# Mutational analysis of a nanobody designed against an Alba-like protein

The starting design was a 116-residue nanobody (VHH) that could not be placed with confidence on its target, a DNA/RNA-binding protein Alba-like domain-containing protein from Streptophytina. All structures and binding outcomes described here were computed, and none was measured.

Target sequence: MEGITEGVNNLNIMDSSPSNNNNKKNRIQVSNTKKPLFFYVNLAKRYMQQYNEVELSALGMAIATVVTIAEILKNNGLAVEKKIMTSTIDMREESGGRPVQKAKIEILLAKSEKFDELMAAAAAEDALENEEQS

Starting nanobody: QVQLQESGGGLVQAGGSLRLSCVASGRTSSNRIEVWFRQAPGKERKFVAAILSGITEYAESVKGRFTISRDNAKNTVHLQMNSLKPEDTAVYYCHSFYLFTTRDYWGKGTQVTVSS

The two are predicted to dock like this:
Amino acid sequence: MEGITEGVNNLNIMDSSPSNNNNKKNRIQVSNTKKPLFFYVNLAKRYMQQYNEVELSALGMAIATVVTIAEILKNNGLAVEKKIMTSTIDMREESGGRPVQKAKIEILLAKSEKFDELMAAAAAEDALENEEQS
Amino acid sequence: QVQLQESGGGLVQAGGSLRLSCVASGRTSSNRIEVWFRQAPGKERKFVAAILSGITEYAESVKGRFTISRDNAKNTVHLQMNSLKPEDTAVYYCHSFYLFTTRDYWGKGTQVTVSS
Repeated sequence: MEGITEGVNNLNIMDSSPSNNNNKKNRIQVSNTKKPLFFYVNLAKRYMQQYNEVELSALGMAIATVVTIAEILKNNGLAVEKKIMTSTIDMREESGGRPVQKAKIEILLAKSEKFDELMAAAAAEDALENEEQS
Repeated sequence: QVQLQESGGGLVQAGGSLRLSCVASGRTSSNRIEVWFRQAPGKERKFVAAILSGITEYAESVKGRFTISRDNAKNTVHLQMNSLKPEDTAVYYCHSFYLFTTRDYWGKGTQVTVSS
């Protein structure tokens, strides 16, 4: 049970069923409290590499983090912004108090036209460094 | 390949300061993200601080006490740790990844011990 032997690949139990479409593998829910911003930047880059697109979402105070992630990727030439959706959602406290509205953002980013070129150039540089020519 | 080497760890009394350095060798660029993590014995690695192009981020437990900075001329990232507490005792790791590749790099770590 070395499910990790590849983990996700072996557990590619994603069915093709449309009924599961709401939880796409290329979606990232950003949280302000548990993971650093740059963890999400790297994850988003990997999802664009693998799926061509990544969807970022956040509620409340984490919205600033999502915007920052998107801007880092766009300013470095890796992503283009395909869609931004904003909304509010009502969240009810467990104790039955008044519902609390929270702002929500969803941003769809796609690979830029230069994404593959930039990644290939960097990989070539990594290969040269790995050889460590004296 | 980028190689990372941490230095600056050691033993210090609570309330004291240390300055960690992480030197990157190999070809680097401004698109690298440098991150400090720490790992206490028996615990998983936890995020401490990160920097990309002047944008910084800190774990809540170190805000106001730790400062991350980057010296691009020397390919060095620093972590200035002030007002140290026994809870900051850990091996501190430098971690780096390059926006344009899937490769990431880890240093070997430097021990920081804060005695009460």

Residues are numbered sequentially along each chain, not by an antibody scheme. Each step mutated the parent sequence, the best nanobody up to that point, and was compared with it.

## Step 1: I33L

I33L moved a side-chain branch in CDR1, where I33 had no assignable contacts. The mutation was predicted to diminish binding and was dropped. The variant's placement was also uncertain, so contacts offered no explanation.

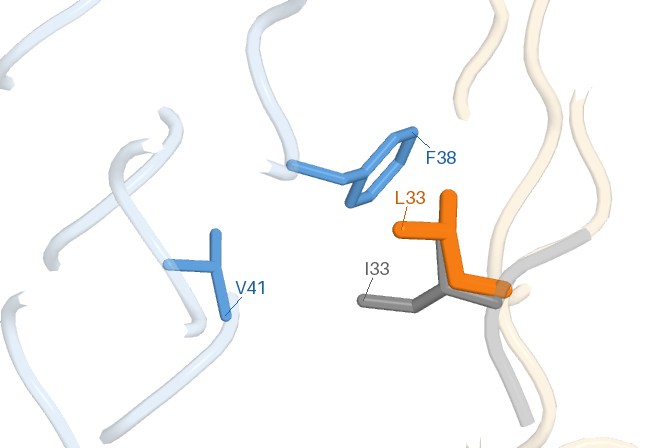
I33L, with the old side chain in gray, the new one in orange and target residues F38 and V41 in blue. Only one of the repeated predictions is pictured each time, with dashes for its possible hydrogen bonds; the description keeps to bonds found in a majority of the models.

## Step 2: I55V

In CDR2, I55V shortened a hydrophobic residue with no established partner. It was predicted to be tolerated, leaving binding about the same. V55 rested against target T68, but the parent sequence was retained.

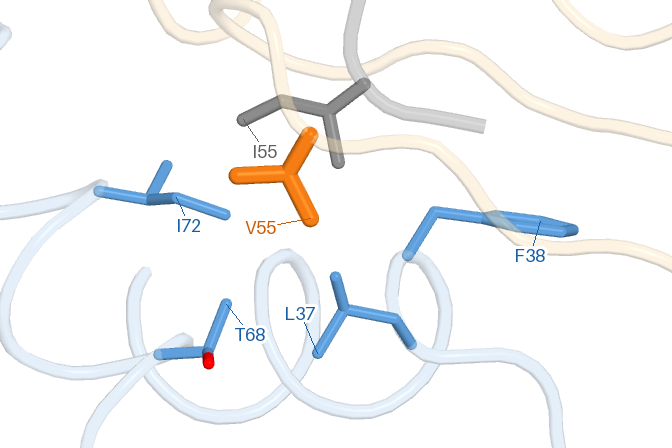
I55V with target L37, F38, T68 and I72.

## Step 3: E57R

E57R reversed the charge of a CDR2 residue whose contacts were undefined. The variant was expected to be a weaker binder and was set aside. Without a reliable binding orientation, the effects of charge and size could not be assessed.

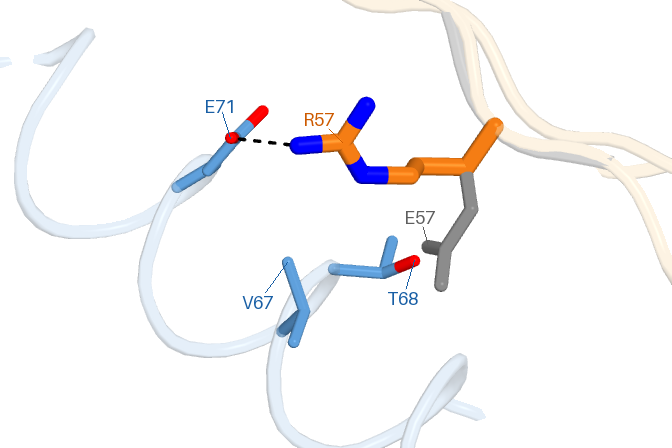
E57R with target V67, T68 and E71, the old binder superimposed on the new pose.

## Step 4: I33P

I33P put proline at CDR1 position 33, still without known partners. This was expected to reduce affinity, and isoleucine stayed. No dependable complex emerged. Since leucine also fared worse, the loop may prefer isoleucine's particular shape.

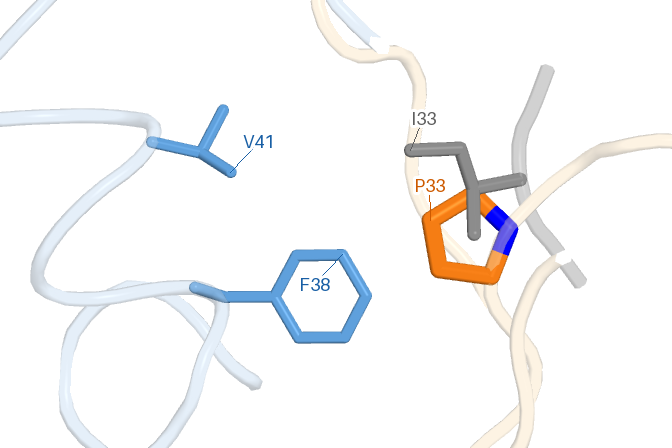
I33P with target F38 and V41.

## Step 5: T102D

T102D introduced a negative charge into CDR3, replacing a threonine with no defined contacts. The mutation was predicted to boost binding and entered the parent sequence. The nanobody now took up a credible position, with D102 forming a salt bridge to target K45. Charge pairing probably helped to orient the loop.

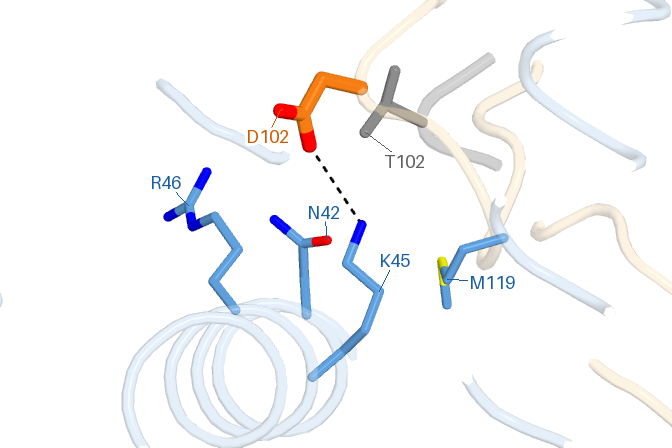
T102D with target N42, K45, R46 and M119.

## Step 6: E57I + D102G

E57I + D102G removed two acidic side chains. E57 had lain against target P36 and L37 and hydrogen-bonded to the L37 backbone, while D102 had paired with target K45. The combination was predicted to be damaging and was rejected. The variant could no longer be placed reliably, plausibly because polar anchors were gone, although the two effects were not separated.

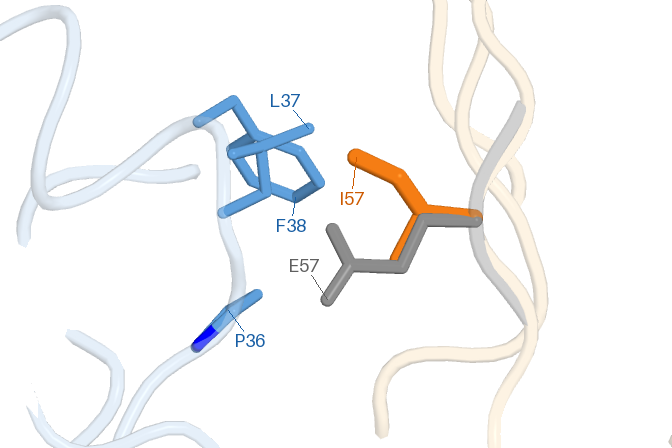
E57I with target P36, L37 and F38, the variant superimposed on the earlier design's pose.

## Step 7: S53L + R103Y

S53L + R103Y replaced a CDR2 serine that grazed target N76 and a CDR3 arginine that hydrogen-bonded to target N130. The pair was expected to reduce affinity and was not kept. The binding orientation became uncertain. More hydrophobic side chains may have suited these polar partners poorly, but neither mutation was tested alone.

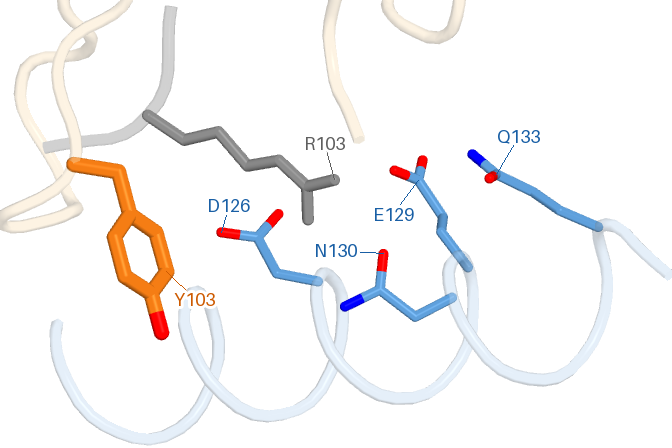
R103Y with target D126, E129, N130 and Q133.

## Step 8: E57D + F97Q

E57D + F97Q shortened the acid that contacted target P36 and L37, and put an amide in place of a CDR3 ring that only brushed target V8, N9 and N42. The variant was expected to be a much stronger binder and became the parent sequence.

D57 kept the packing and backbone hydrogen bond with target L37, and Q97 lightly touched target N42. The backbones of binder Q1 and V2 gained hydrogen bonds to target E129, and binder F100 met target N76. Binder F47, L52 and I55 lost contact with target F38, I72 and T68, respectively. A shorter acid may hold its bond with less flexibility, and glutamine may suit polar surroundings better than an underused ring, but the gain belonged to the pair.

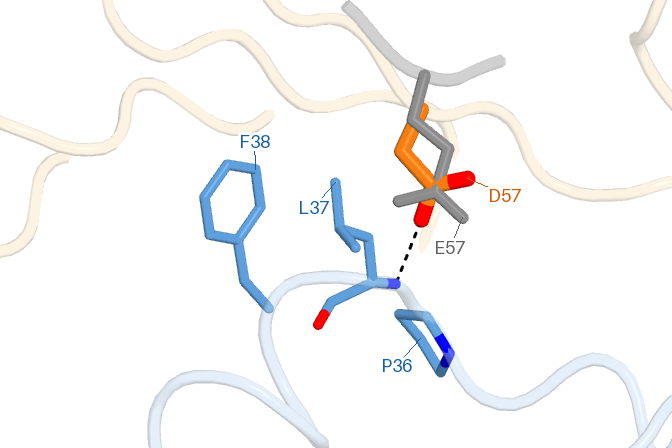
E57D with target P36, L37 and F38.

## Step 9: D57G

D57G removed the side chain that lay against target L37 and hydrogen-bonded to its backbone. It was predicted to diminish binding sharply, so aspartate was retained. No trustworthy placement remained, suggesting that this side chain anchored CDR2, though glycine may also have loosened the loop.

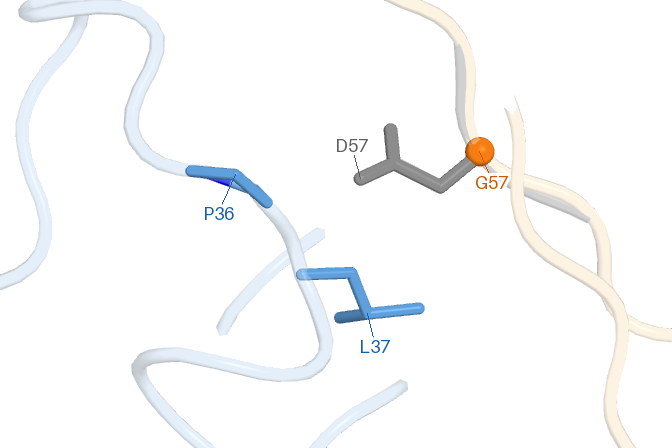
D57G with target P36 and L37, the variant superimposed on the earlier design's pose.

## Step 10: L52M

L52M substituted a more flexible chain for the CDR2 leucine touching target F38. Predicted affinity was essentially unchanged, and the parent sequence stood. M52 still met target F38, apparently serving the same hydrophobic role. Hydrogen bonds from binder V2 and T101 to target E129 and D126 were lost without evident cost, as was a salt bridge from binder D102 to target R46.

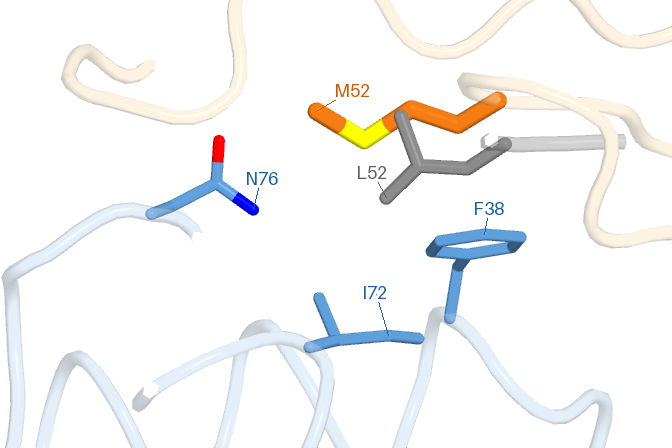
L52M with target F38, I72 and N76.

## Step 11: A50D

A50D placed an acid where a small CDR2 alanine sat against target F38. The mutation was predicted to be severely damaging and was discarded. The complex became poorly defined, probably because a larger, charged group would have to shed water beside an aromatic ring that offered no compensating bond.

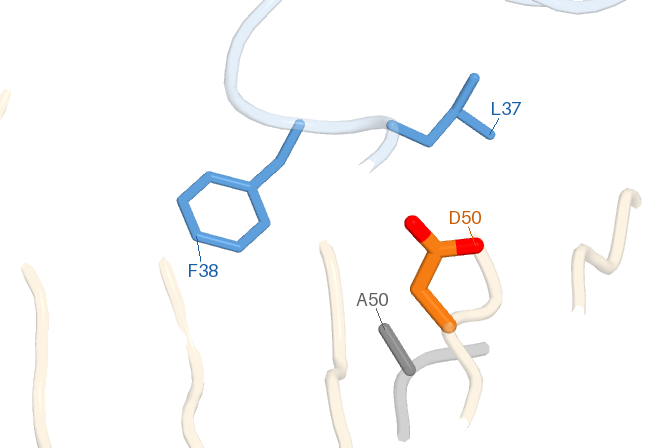
A50D with target L37 and F38.

## Step 12: S53Q

S53Q lengthened a polar CDR2 residue that by now made no consistent target contact. It was expected to enhance affinity and was carried forward. Q53 hydrogen-bonded to target N76, suggesting that glutamine combined the reach that serine lacked with the polarity that leucine lacked. Binder W106 also met target M1, while hydrogen bonds from binder Q1 and V2 to target E129, and from binder T101 to target D126, disappeared.

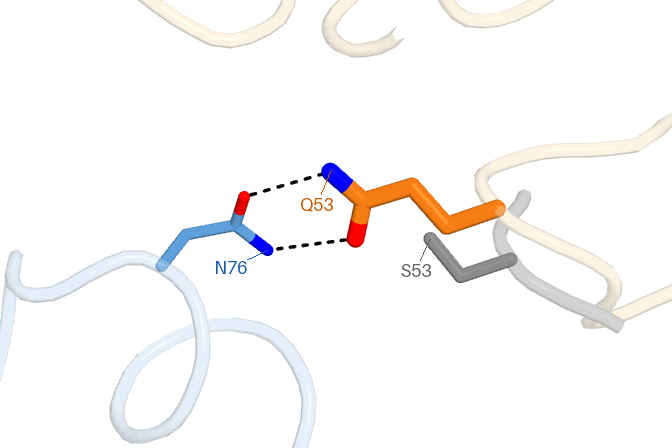
S53Q with target N76.

## Step 13: L52F + L99F

L52F + L99F exchanged two leucines for aromatic residues. L52 had contacted target F38, while L99 in CDR3 had touched target N76 and hydrogen-bonded through its backbone to target K45. The pair was predicted to be advantageous and joined the parent sequence.

The nanobody shifted, bringing F52 against target F38, I72 and N76. F99 kept the backbone bond and nestled among target V41, K45, I72, N76 and L78. Broader packing by the rings probably outweighed the loss of the salt bridge from binder D102 to target K45 and of the contact between binder W106 and target M1.

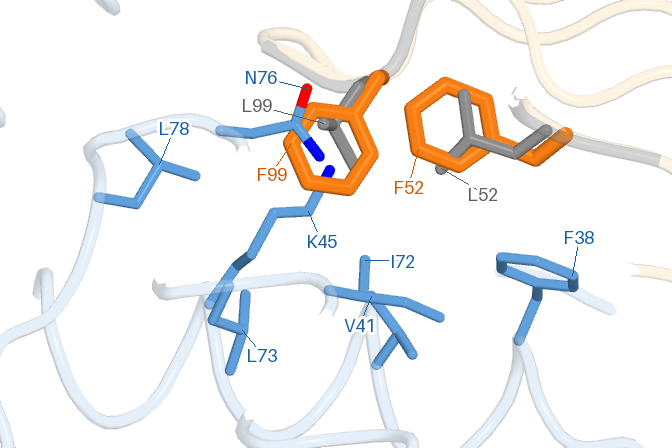
L52F + L99F with target F38, V41, K45, I72, L73, N76 and L78.

## Step 14: F99V

F99V put a small branched residue in place of the ring lying among target V41, K45, I72, N76 and L78. A far weaker binder was expected, and phenylalanine was kept. V99 preserved only the backbone hydrogen bond to target K45, implying that side-chain packing supplied much of this position's value.

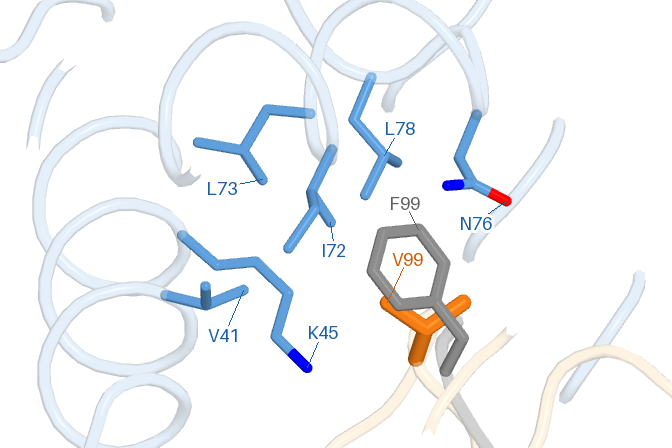
F99V with target V41, K45, I72, L73, N76 and L78.

## Step 15: F99W

F99W enlarged the ring occupying the same target pocket. The mutation was predicted to diminish binding and was not adopted. W99 kept all of phenylalanine's partners and added target L73. Binder R103 gained packing against target N130, while binder T101 parted from target A122. These contacts did not readily explain the decline, though tryptophan may have been too bulky to fit without strain.

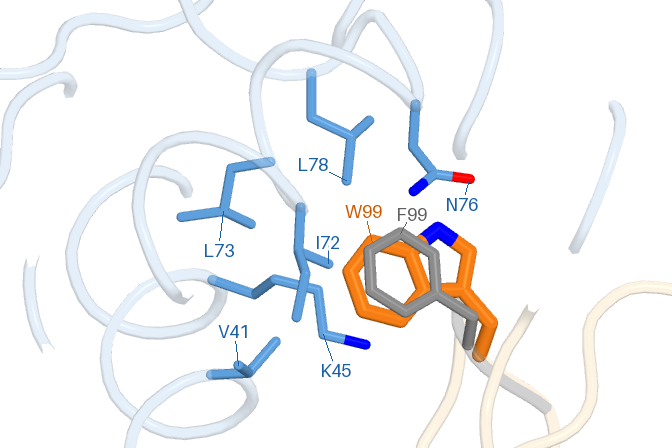
F99W with target V41, K45, I72, L73, N76 and L78.

## Step 16: D57L

D57L replaced the aspartate bonded to the target L37 backbone with a nonpolar residue of similar shape. This was expected to reduce affinity greatly and was rejected. L57 touched target P36 and L37 but could not form the hydrogen bond. That loss was the likely cause, and a restored salt bridge from binder D102 to target K45 did not compensate.

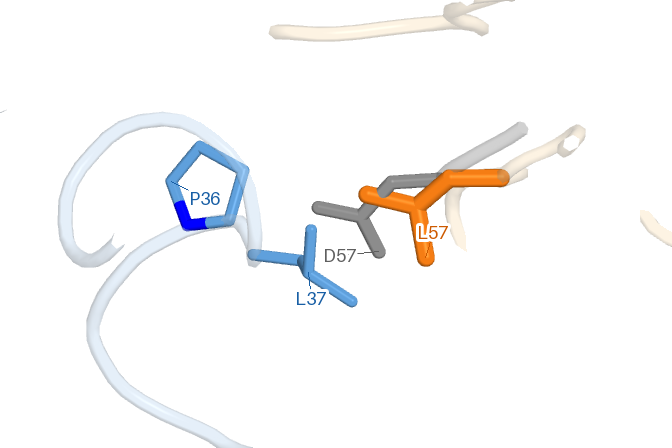
D57L with target P36 and L37.

## Step 17: D57N

D57N converted the same aspartate, beside target L37, to its neutral amide. The mutation was predicted to be tolerated without benefit, so D57 remained. N57 preserved both the packing and the backbone hydrogen bond with target L37, although binder F100 lost contact with target M119. Taken with the glycine and leucine results, this suggested that the bond mattered more than the charge.

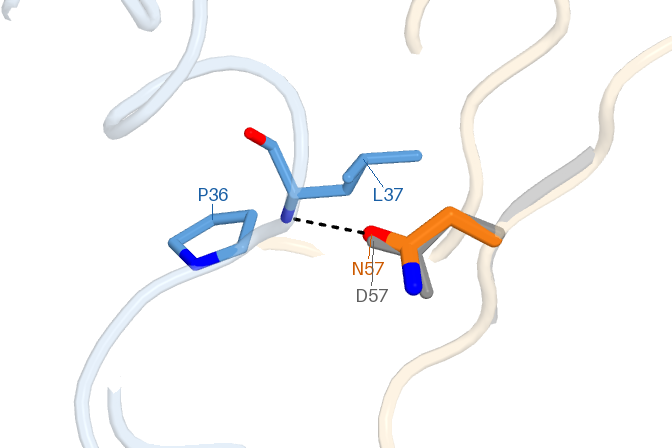
D57N with target P36 and L37.

## Step 18: R32F + F100Y

R32F + F100Y replaced a CDR1 arginine salt-bridged to target E129 and added a hydroxyl to the CDR3 ring lying against target L78, M119 and A122. Predicted binding stayed about level, and the pair was not carried forward.

F32 found no stable partner. Y100 hydrogen-bonded to the backbone of target N76 and contacted target L78, L118 and A122. Binder T101 gained packing with target D126, and binder F99 lost its packing with target K45. The new bond may have offset the missing salt bridge, or both mutations may have mattered little.

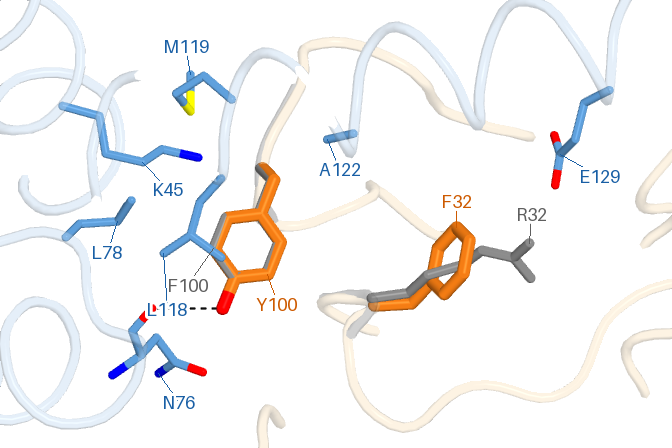
R32F + F100Y with target K45, N76, L78, L118, M119, A122 and E129.

## The final design: L52F + S53Q + E57D + F97Q + L99F + T102D

The best design was the parent sequence established in step 13. It had a confidently modelled interface and was expected to be a much stronger binder than the starting nanobody.

Final sequence: QVQLQESGGGLVQAGGSLRLSCVASGRTSSNRIEVWFRQAPGKERKFVAAIFQGITDYAESVKGRFTISRDNAKNTVHLQMNSLKPEDTAVYYCHSQYFFTDRDYWGKGTQVTVSS

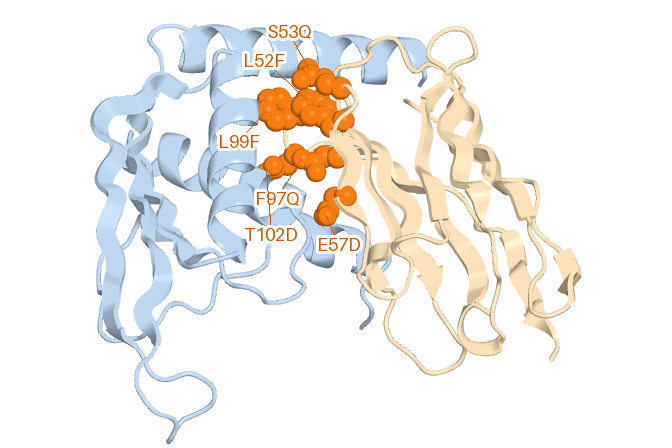
The final complex, with the target in pale blue, the binder in pale orange and side chains that differ from the start as orange spheres.

## What the predictions favored against this target

In CDR2, the predictions favored nonpolar residues around target F38 and I72, supplied by A50, F52 and I55 with support from I33 in CDR1. Polar anchors flanked this patch. Binder position 57 called for a short hydrogen-bonding side chain, aspartate or asparagine, facing the target L37 backbone, and glutamine at position 53 reached target N76.

In CDR3, phenylalanine at position 99 best suited the pocket formed by target V41, K45, I72, N76 and L78, and an aromatic residue at position 100 covered target L78 and A122. Around this core, binder Q97 bonded to target N42, and binder R32, Y98 and R103 engaged the acidic target helix bearing D126 and E129, although these contributions were not isolated. Aspartate at binder position 102 helped early, but its salt bridge was absent from the final interface.

The predictions disfavored an acid at binder position 50, leucine or proline at 33, glycine, leucine or arginine at 57, and valine or tryptophan at 99. Extra contacts did not make up for a missing backbone hydrogen bond or an apparently oversized ring.